# A nanobody against a Tn5 transposase dimerisation domain-containing protein

The target is the transposase Tn5 dimerisation domain-containing protein from Lujinxingia vulgaris.

Target sequence: MVAWNLLVIRYLGRNHEDVEASGWITPAQLAILRMKRPKIMKRKATAGRIMAAVASLGGHIKNNGPAGWQVLGRGWAHLLELEQGFLIAKQMMEEM

Starting nanobody, numbered sequentially along the chain: EVQLVESGGGLVQAGGSLRLSCVASGINARLLYAAWYRQPPGNERDWVATIDGGKLQYADSVKGRFTVSRDNAKNTLYLQMNSLEPEDTATYYCWDGFRDIWGQGTLVTVSS

The predicted pose of the binder on its target:
């Protein structure tokens, strides 16, 4: 099952790659992508950058052509996993 | 609530060094996941270096010349910049990844 947000991110990333698209992911997901793939993400969270960062989390290698649904799906699942850990760590830090 | 303040910028000749500081102030102002970015004149803000827990990452353009470090007792993130080049001229910003907050920036100008 493909998440709606991933469908929108892929469409925008392929067709309108310079569009600012941070609204389609949570603040934690954005922070994680910036931390884990800073070379791709930079400061401005464009749809192309978000799609490329998610694909990279799924194992995409630029030399293999455009990212497909399988690698994007793996990257998205990985991002959700990282988000769970991120939110737990953030809560523990704020409680200290 | 938490504020980041960068300092240490200035004018330096090519080949020189500077050390930037980013001090986090406020309740529970720990910098666990943090980064340095820079914005050259007329360009977008771009990534320089990240400290992710204990893991360090650097942009290719600064590897071997810049070192990020953290002093947890002082809630301070540092960027040691060596062998500075004119291309390093930018406003440098500190980013707290957990809170998604930025400092005001500190200007570094590298003259030839």
């Amino acid at each position: 099952m493909v998440a709606w947000n991933l469908l929108v991110i892929r469409y925008l990333g392929r067709n309108h790659e310079d569009v600012e698209a941070s609204g389609w992911i949570t603040p934690a997901q954005l922070a994680i992508l910036r931390m884990k793939r800073p070379k791709i993400m930079k400061r401005k969270a464009t749809a192309g950058r978000i799609m490329a960062a998610v694909a990279s989390l799924g194992g995409h290698i630029k030399n293999n052509g455009p990212a497909g649904w399988q690698v994007l799906g793996r990257g998205w699942a990985h991002l959700l996993e990282l988000e769970q850990g991120f939110l737990i760590a953030k809560q523990m830090m704020e409680e200290m | 609530e938490v504020q980041l303040v960068e300092s240490g910028g200035g004018l330096v000749q090519a080949g020189g060094s500077l050390r930037l500081s980013c001090v986090a102030s406020g309740i529970n102002a720990r910098l666990l996941y943090a980064a340095w970015y820079r914005q050259p004149p007329g360009n977008e803000r771009d990534w320089v270096a990240t400290i992710d827990g204990g893991k360090l990452q650097y942009a290719d353009s600064v590897k071997g010349r810049f070192t990020v470090s953290r002093d947890n007792a002082k809630n301070t993130l540092y960027l040691q910049m060596n062998s500075l080049e004119p291309e390093d001229t930018a406003t440098y910003y500190c980013w707290d990844g957990f809170r998604d907050i930025w400092g005001q920036g500190t200007l570094v100008t590298v003259s030839s």

All structures and binding effects here are predictions drawn from computer-built interfaces, not measurements.

## Q57→D

Q: In the nanobody's CDR2, Q57 hydrogen-bonds to the backbone of target M35. Is Q57→D likely to strengthen binding?

A: Yes, likely. The aspartate finds no lasting partner, though nanobody R99 now rests against target M93. These contacts do not readily explain the gain; perhaps a negative charge suits the nearby target lysines. This mutant becomes the baseline, the best design so far, on which further replacements are made.

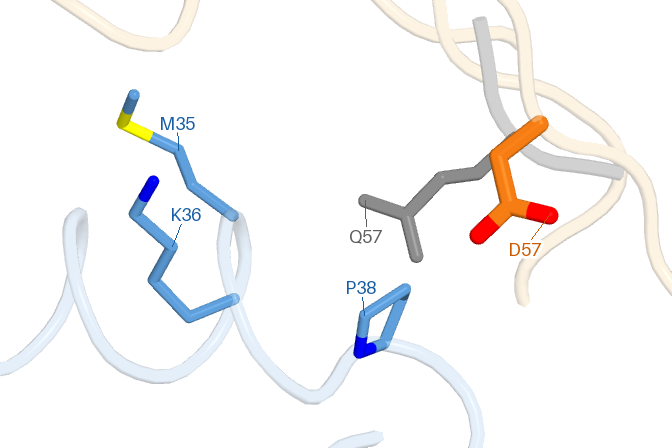
Q57→D beside target M35, K36 and P38, with the old side chain gray, the new one orange and target residues blue. In every panel, a dashed line is a polar contact in that particular model; the text follows the consensus of the predictions, so the two can differ.

## G97→W/F98→M/R99→D

Q: In CDR3, G97 grazes target A31 and F86, F98 lies against target F86, A89, K90 and M93, and R99 meets M93. True or false: G97→W/F98→M/R99→D strengthens binding.

A: False; predicted binding gets much weaker. W97 packs against target A31, I32, M35 and F86 and hydrogen-bonds to the A31 backbone. However, M98 misses A89, D99 only brushes K90, and nanobody L32 leaves M93. Losing the ring at 98 may matter, but the three replacements cannot be separated. The baseline stays.

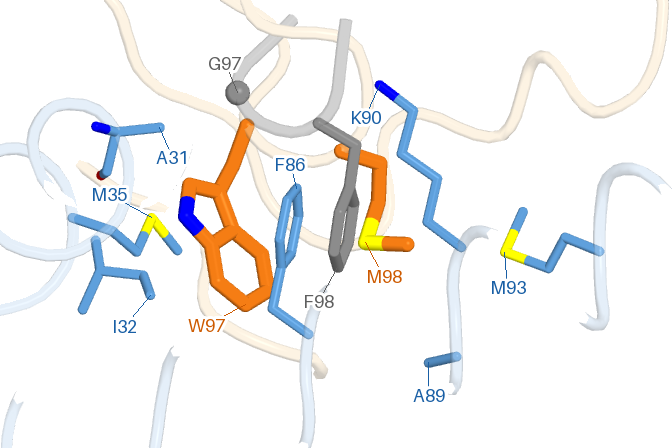
G97→W and F98→M among target A31, I32, M35, F86, A89, K90 and M93.

## R30→L

Q: R30, in CDR1, leans on target M96. Judge the R30→L mutant: does binding drop?

A: Yes, it drops in the prediction. The leucine only skims target M93, and nanobody L32 and R99 both lose their hold on that methionine. The cost may reflect a loosening of this edge in this particular design more than a need for arginine. The baseline keeps R30.

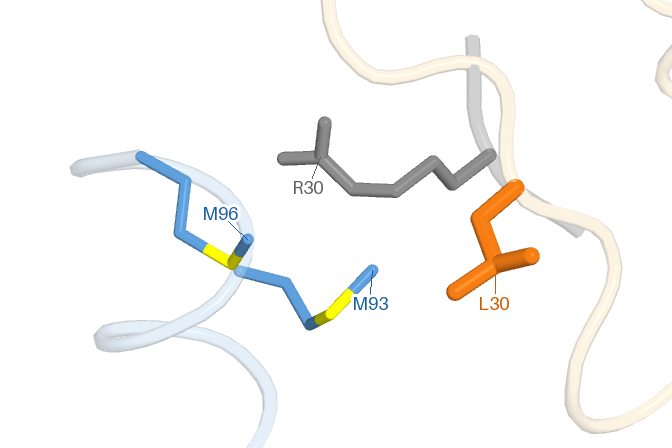
R30→L near target M93 and M96.

## L32→I/G97→K/F98→I

Q: L32 in CDR1 touches target M93. In CDR3, G97 sits loosely by target A31 and F86, while F98 covers F86, A89, K90 and M93. Is L32→I/G97→K/F98→I likely to strengthen binding?

A: No, it probably weakens it greatly. The mutant has no reliable modelled placement, so new contacts cannot be read. Removing an aromatic ring and bringing a charge to a largely hydrophobic patch are both plausible causes. None of the replacements is kept.

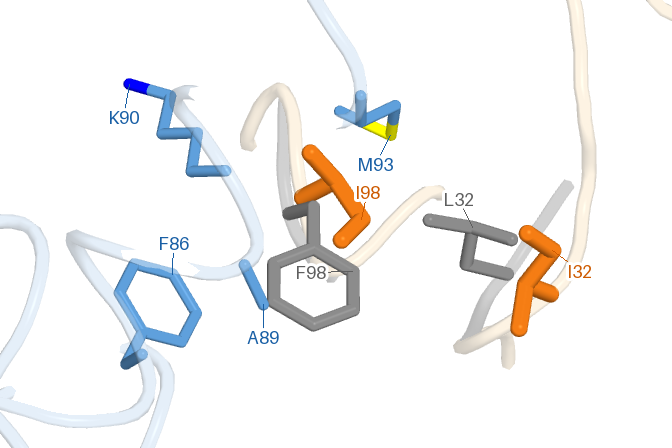
L32→I and F98→I laid onto the baseline's pose, with target F86, A89, K90 and M93.

## G97→L

Q: With no side chain, G97 in CDR3 hardly reaches target A31 and F86. True or false: G97→L strengthens binding.

A: False; computed binding is essentially unchanged. The leucine fits against target A31, M35 and F86. Elsewhere some contacts form and others lapse: nanobody L32 and R99 leave M93, and Y33 stops packing on M35. The gains and losses may simply cancel, and the glycine stays.

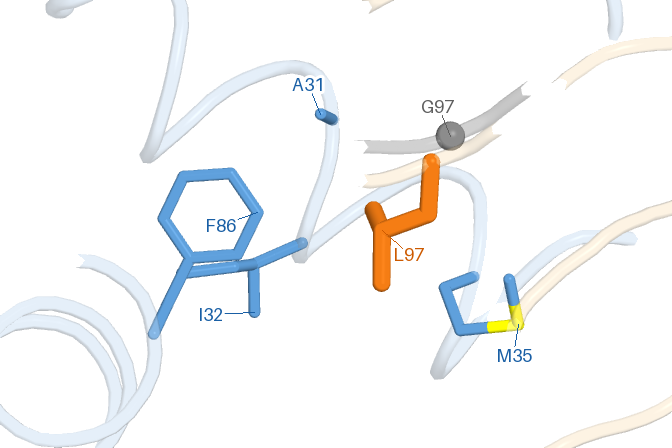
G97→L facing target A31, I32, M35 and F86.

## N28→D

Q: N28, in CDR1, lies in light contact with target M93, E94 and M96. Judge the N28→D mutant: does binding drop?

A: Yes, it is predicted to drop. The aspartate makes the same faint contacts, while nanobody R99 slips off M93. The side chain keeps its shape but gains a negative charge, so repulsion from target E94 is a reasonable guess. The baseline is unchanged.

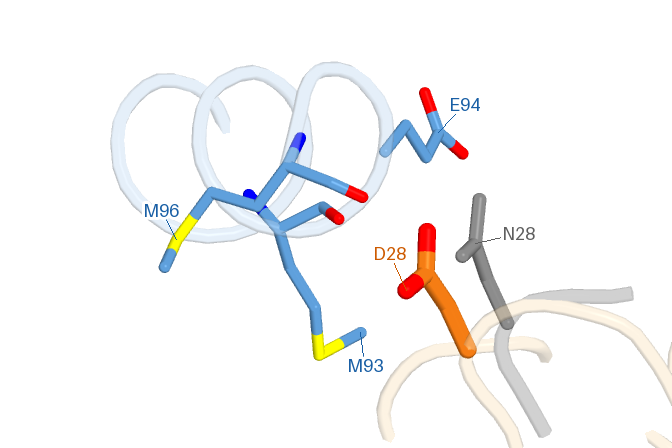
N28→D next to target M93, E94 and M96.

## Y33→V

Q: Y33, in CDR1, packs against target M35 and hydrogen-bonds to its backbone. Is Y33→V likely to strengthen binding?

A: No, it probably weakens it. Valine still touches M35 but has no hydroxyl to reach the backbone. The likely cost is a hydrogen bond given up with nothing gained in return. The baseline keeps Y33.

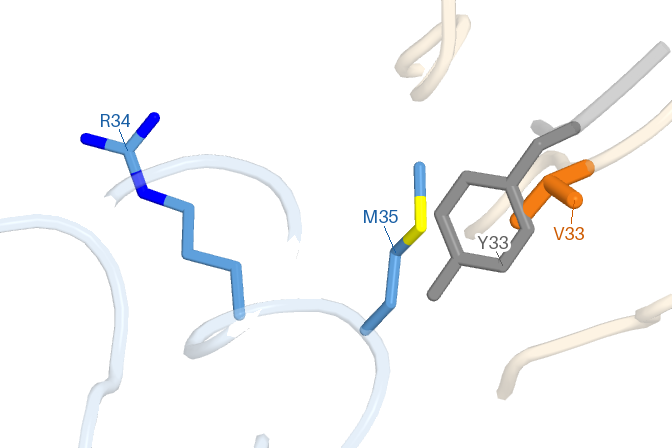
Y33→V beside target R34 and M35.

## F98→E

Q: The CDR3 ring of F98 sits against target F86, A89, K90 and M93. True or false: F98→E strengthens binding.

A: False; modelled binding gets far weaker, and no dependable bound arrangement emerges. A glutamate might seem a partner for K90, but the rest of this patch is nonpolar and probably tolerates a buried charge poorly. This single replacement marks 98 as a sensitive position, and it is discarded.

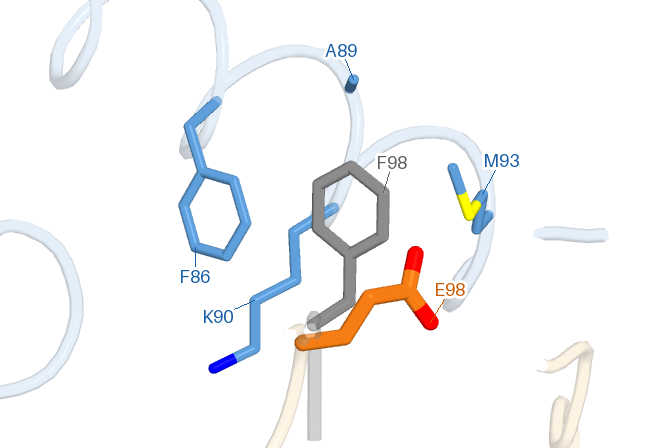
F98→E with target F86, A89, K90 and M93.

## F98→Y

Q: The baseline's F98 still contacts target F86, A89, K90 and M93. Judge the F98→Y mutant: does binding drop?

A: No, predicted binding climbs. Tyrosine keeps F86, A89 and M93, gives up packing on K90 and reaches target M35. Nanobody N28 also settles against target M96, and nanobody E44 hydrogen-bonds to the backbone of target K44. The slightly longer aromatic side chain seems to bridge two helical stretches of the target. This mutant is the new baseline.

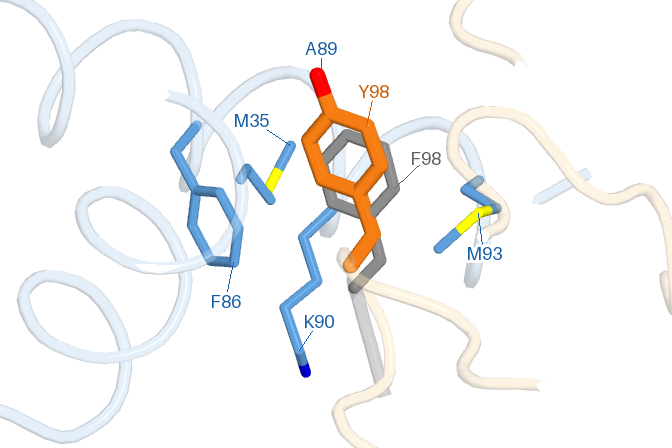
F98→Y among target M35, F86, A89, K90 and M93.

## G97→Y

Q: Next to Y98 in CDR3, G97 just brushes target A31, M35 and F86. Is G97→Y likely to strengthen binding?

A: No, probably neutral. The ring packs against all three and target I32, and nanobody Y98 gains a backbone hydrogen bond to target K90. Meanwhile nanobody N28 loses target M96, and R99 loses M93. As with leucine, filling this space appears to cost contacts elsewhere. G97 remains.

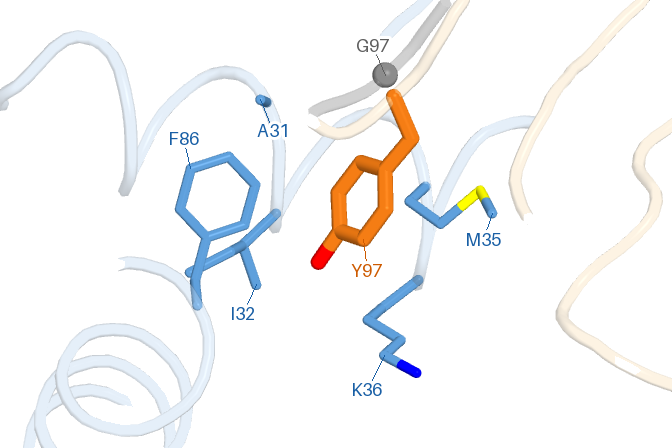
G97→Y near target A31, I32, M35, K36 and F86.

## Y33→G/D52→E/D100→Y

Q: Y33 in CDR1 holds target M35 by packing and a hydrogen bond. D52 in CDR2 has no stable partner, and D100 in CDR3 forms a salt bridge with target R34. True or false: Y33→G/D52→E/D100→Y strengthens binding.

A: True, predicted binding improves. G33 scarcely touches M35, but the longer E52 packs there and forms a salt bridge with target K36. Y100 trades the R34 salt bridge for a broad surface made of target P27, A28, A31, F86 and K90. The new contacts plausibly outweigh the loss of Y33, though no single replacement can take the credit. All three enter the baseline.

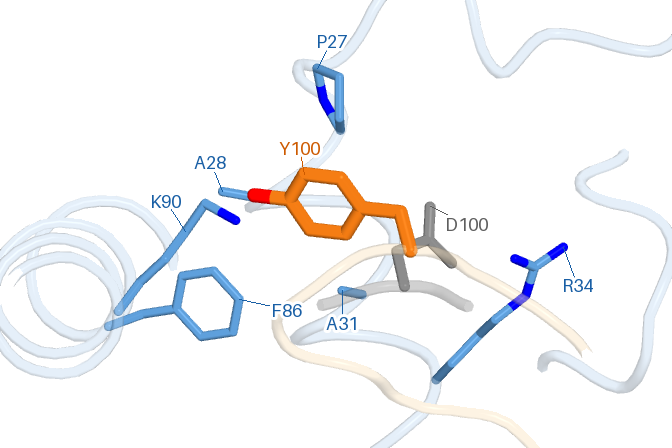
D100→Y with target P27, A28, A31, R34, F86 and K90.

## R30→L on the Y98/Y100 baseline

Q: In this baseline too, R30 in CDR1 rests on target M96. Judge the R30→L mutant here: does binding drop?

A: No, it holds steady in the model. Leucine again only grazes target M93, but this time the neighboring contacts survive. The same replacement can thus fare differently in different backgrounds, perhaps because CDR3 now anchors the nanobody more firmly. With nothing gained, R30 stays.

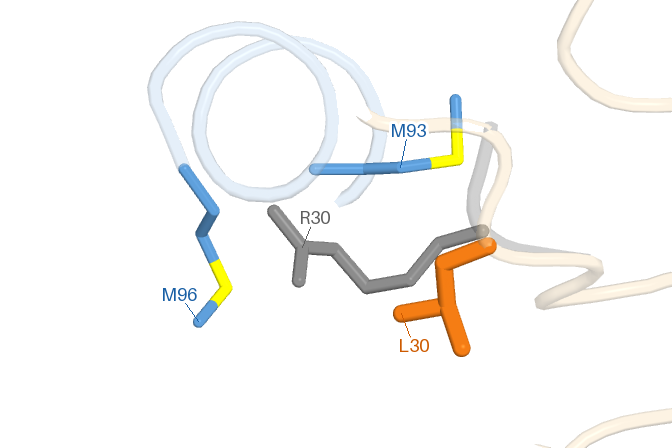
R30→L beside target M93 and M96.

## Y98→V

Q: Y98 in CDR3 packs against target M35, F86, K90 and M93, and its backbone hydrogen-bonds to K90. Is Y98→V likely to strengthen binding?

A: No, it probably weakens it sharply. Valine keeps M93, K90 and the backbone bond but reaches neither M35 nor F86. Nanobody N28 also loses its hydrogen bond to target E94. Being hydrophobic seems insufficient here without the reach of a ring. The baseline keeps Y98.

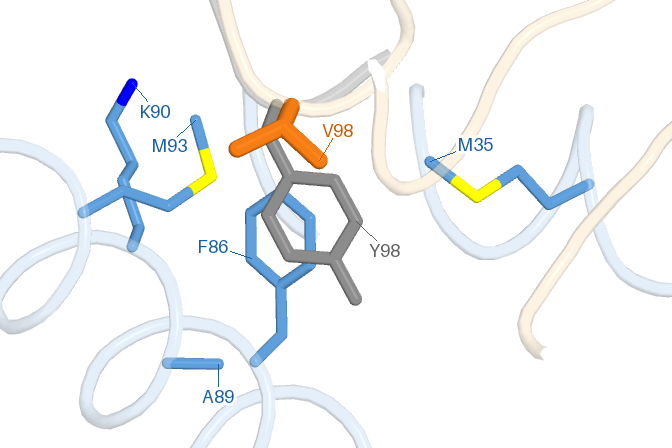
Y98→V among target M35, F86, A89, K90 and M93.

## N28→L/Y98→F/R99→K

Q: N28 in CDR1 hydrogen-bonds to the backbone of target E94. In CDR3, Y98 spans target M35, F86, K90 and M93, and R99 lies on M93. True or false: N28→L/Y98→F/R99→K strengthens binding.

A: False; binding is expected to get weaker. L28 cannot make the hydrogen bond, and F98 picks up target A89 but lets go of M35. K99 forms a salt bridge with E94, yet sits close to the like-charged target K90. The result agrees with the earlier preference for tyrosine at 98, although any of the three could contribute. The baseline stands.

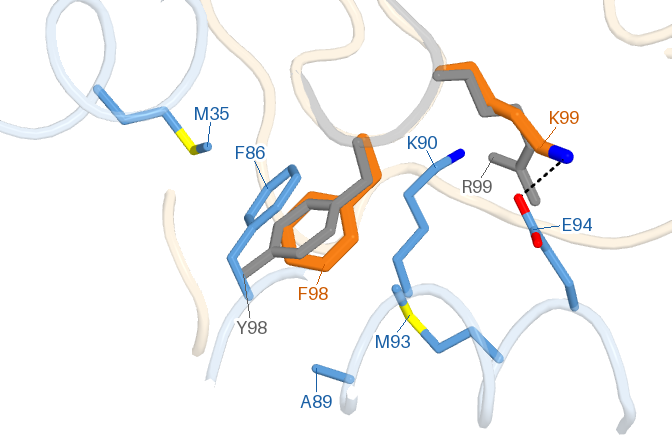
Y98→F and R99→K with target M35, F86, A89, K90, M93 and E94.

## R30→Y

Q: R30 in CDR1 has target M96 as its packing partner. Judge the R30→Y mutant: does binding drop?

A: No, computed binding holds steady. Tyrosine takes over the M96 contact, and nanobody N28 joins it there. Arginine, leucine and tyrosine all fare alike in this background, suggesting that this edge position contributes little. R30 is retained.

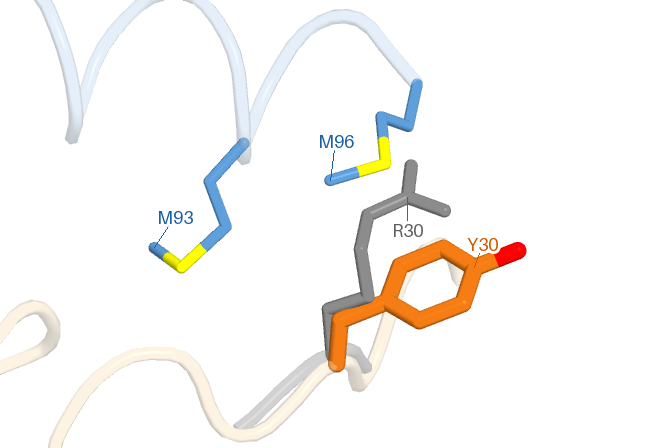
R30→Y near target M93 and M96.

## G33→S/Y98→I/Y100→N

Q: G33 in CDR1 lightly touches target M35. In CDR3, Y98 contacts target M35, F86, K90 and M93, and Y100 covers target P27, A28, A31, F86 and K90. Is G33→S/Y98→I/Y100→N likely to strengthen binding?

A: No, it probably weakens it a great deal. S33 packs on M35, but I98 retains only F86 and M93, and N100 merely skims target R34. Nanobody N28, R45 and R99 lose interactions too. Removing both rings likely strips away much of the hydrophobic interface, though their separate shares are unknown. The mutant is set aside.

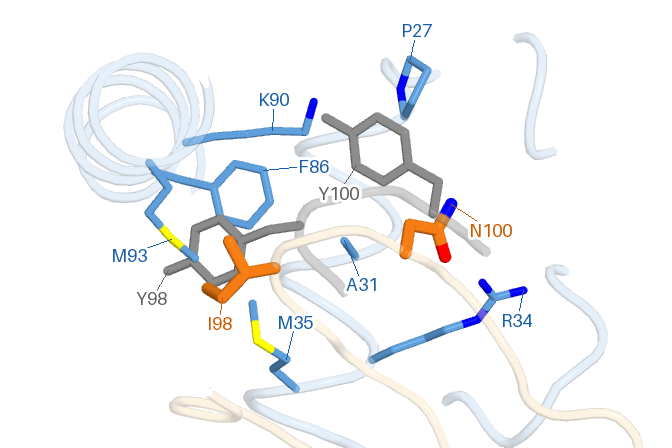
Y98→I and Y100→N with target P27, A31, R34, M35, F86, K90 and M93.

## E52→Y

Q: E52 in CDR2 packs against target M35 and forms a salt bridge with target K36. True or false: E52→Y strengthens binding.

A: False; predicted binding is essentially unchanged. Tyrosine lies against both M35 and K36, and nanobody N28 gains contact with target M96. Packing along the lysine may make up for the lost charge pair. The baseline keeps E52.

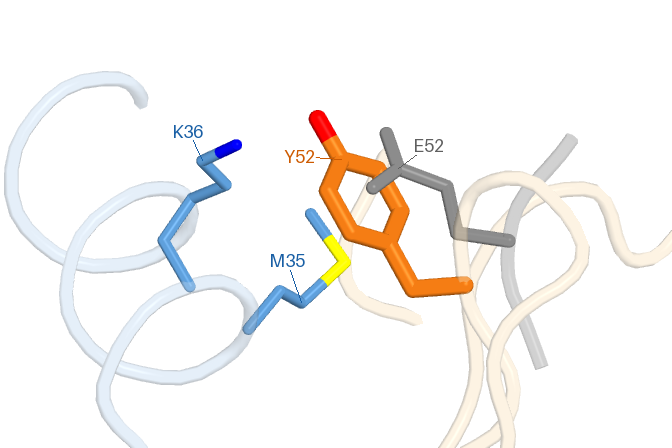
E52→Y beside target M35 and K36.

## What this target wants from a binder

The best design carries Y33→G/D52→E/Q57→D/F98→Y/D100→Y. It is predicted to bind far better than the starting nanobody, with a confidently modelled interface.

Final sequence: EVQLVESGGGLVQAGGSLRLSCVASGINARLLGAAWYRQPPGNERDWVATIEGGKLDYADSVKGRFTVSRDNAKNTLYLQMNSLEPEDTATYYCWDGYRYIWGQGTLVTVSS

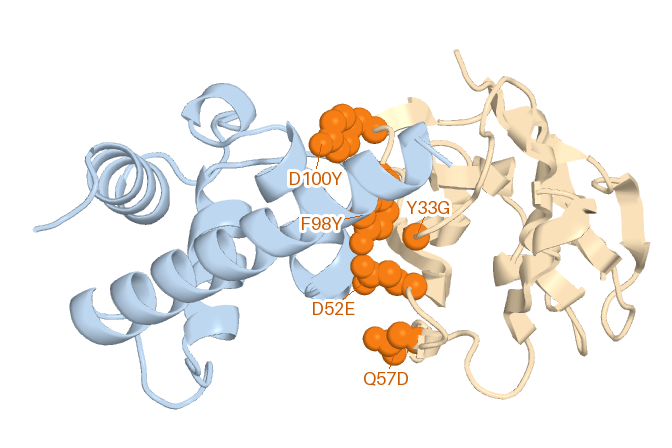
The whole final complex, with the target pale blue, the nanobody pale orange and side chains that differ from the start as orange spheres.

Above all, the predictions favor an aromatic side chain at nanobody position 98, preferably tyrosine, spanning target M35, F86, K90 and M93. Every mutant without a ring there fares far worse. Y100 extends this surface toward target P27, A28 and A31, although its benefit appears only in combination with other replacements.

Around that core, the predictions favor a side chain at nanobody position 52 long enough to reach target M35 and K36, either glutamate or tyrosine. They also favor aspartate at 57, for unclear reasons, and a retained asparagine at 28. The nanobody's W95 and W47 supply further packing, while its framework E44, D46 and D60 pair with target R49, K42 and K39, respectively. These five are never varied, so their importance is inferred from contacts alone.

Extra bulk at nanobody position 97 brings no predicted gain, and position 30 is tolerant once the rest is in place. The changes to avoid are an aliphatic or acidic residue at 98, a negative charge at 28, and the loss of Y33 without new contacts to compensate.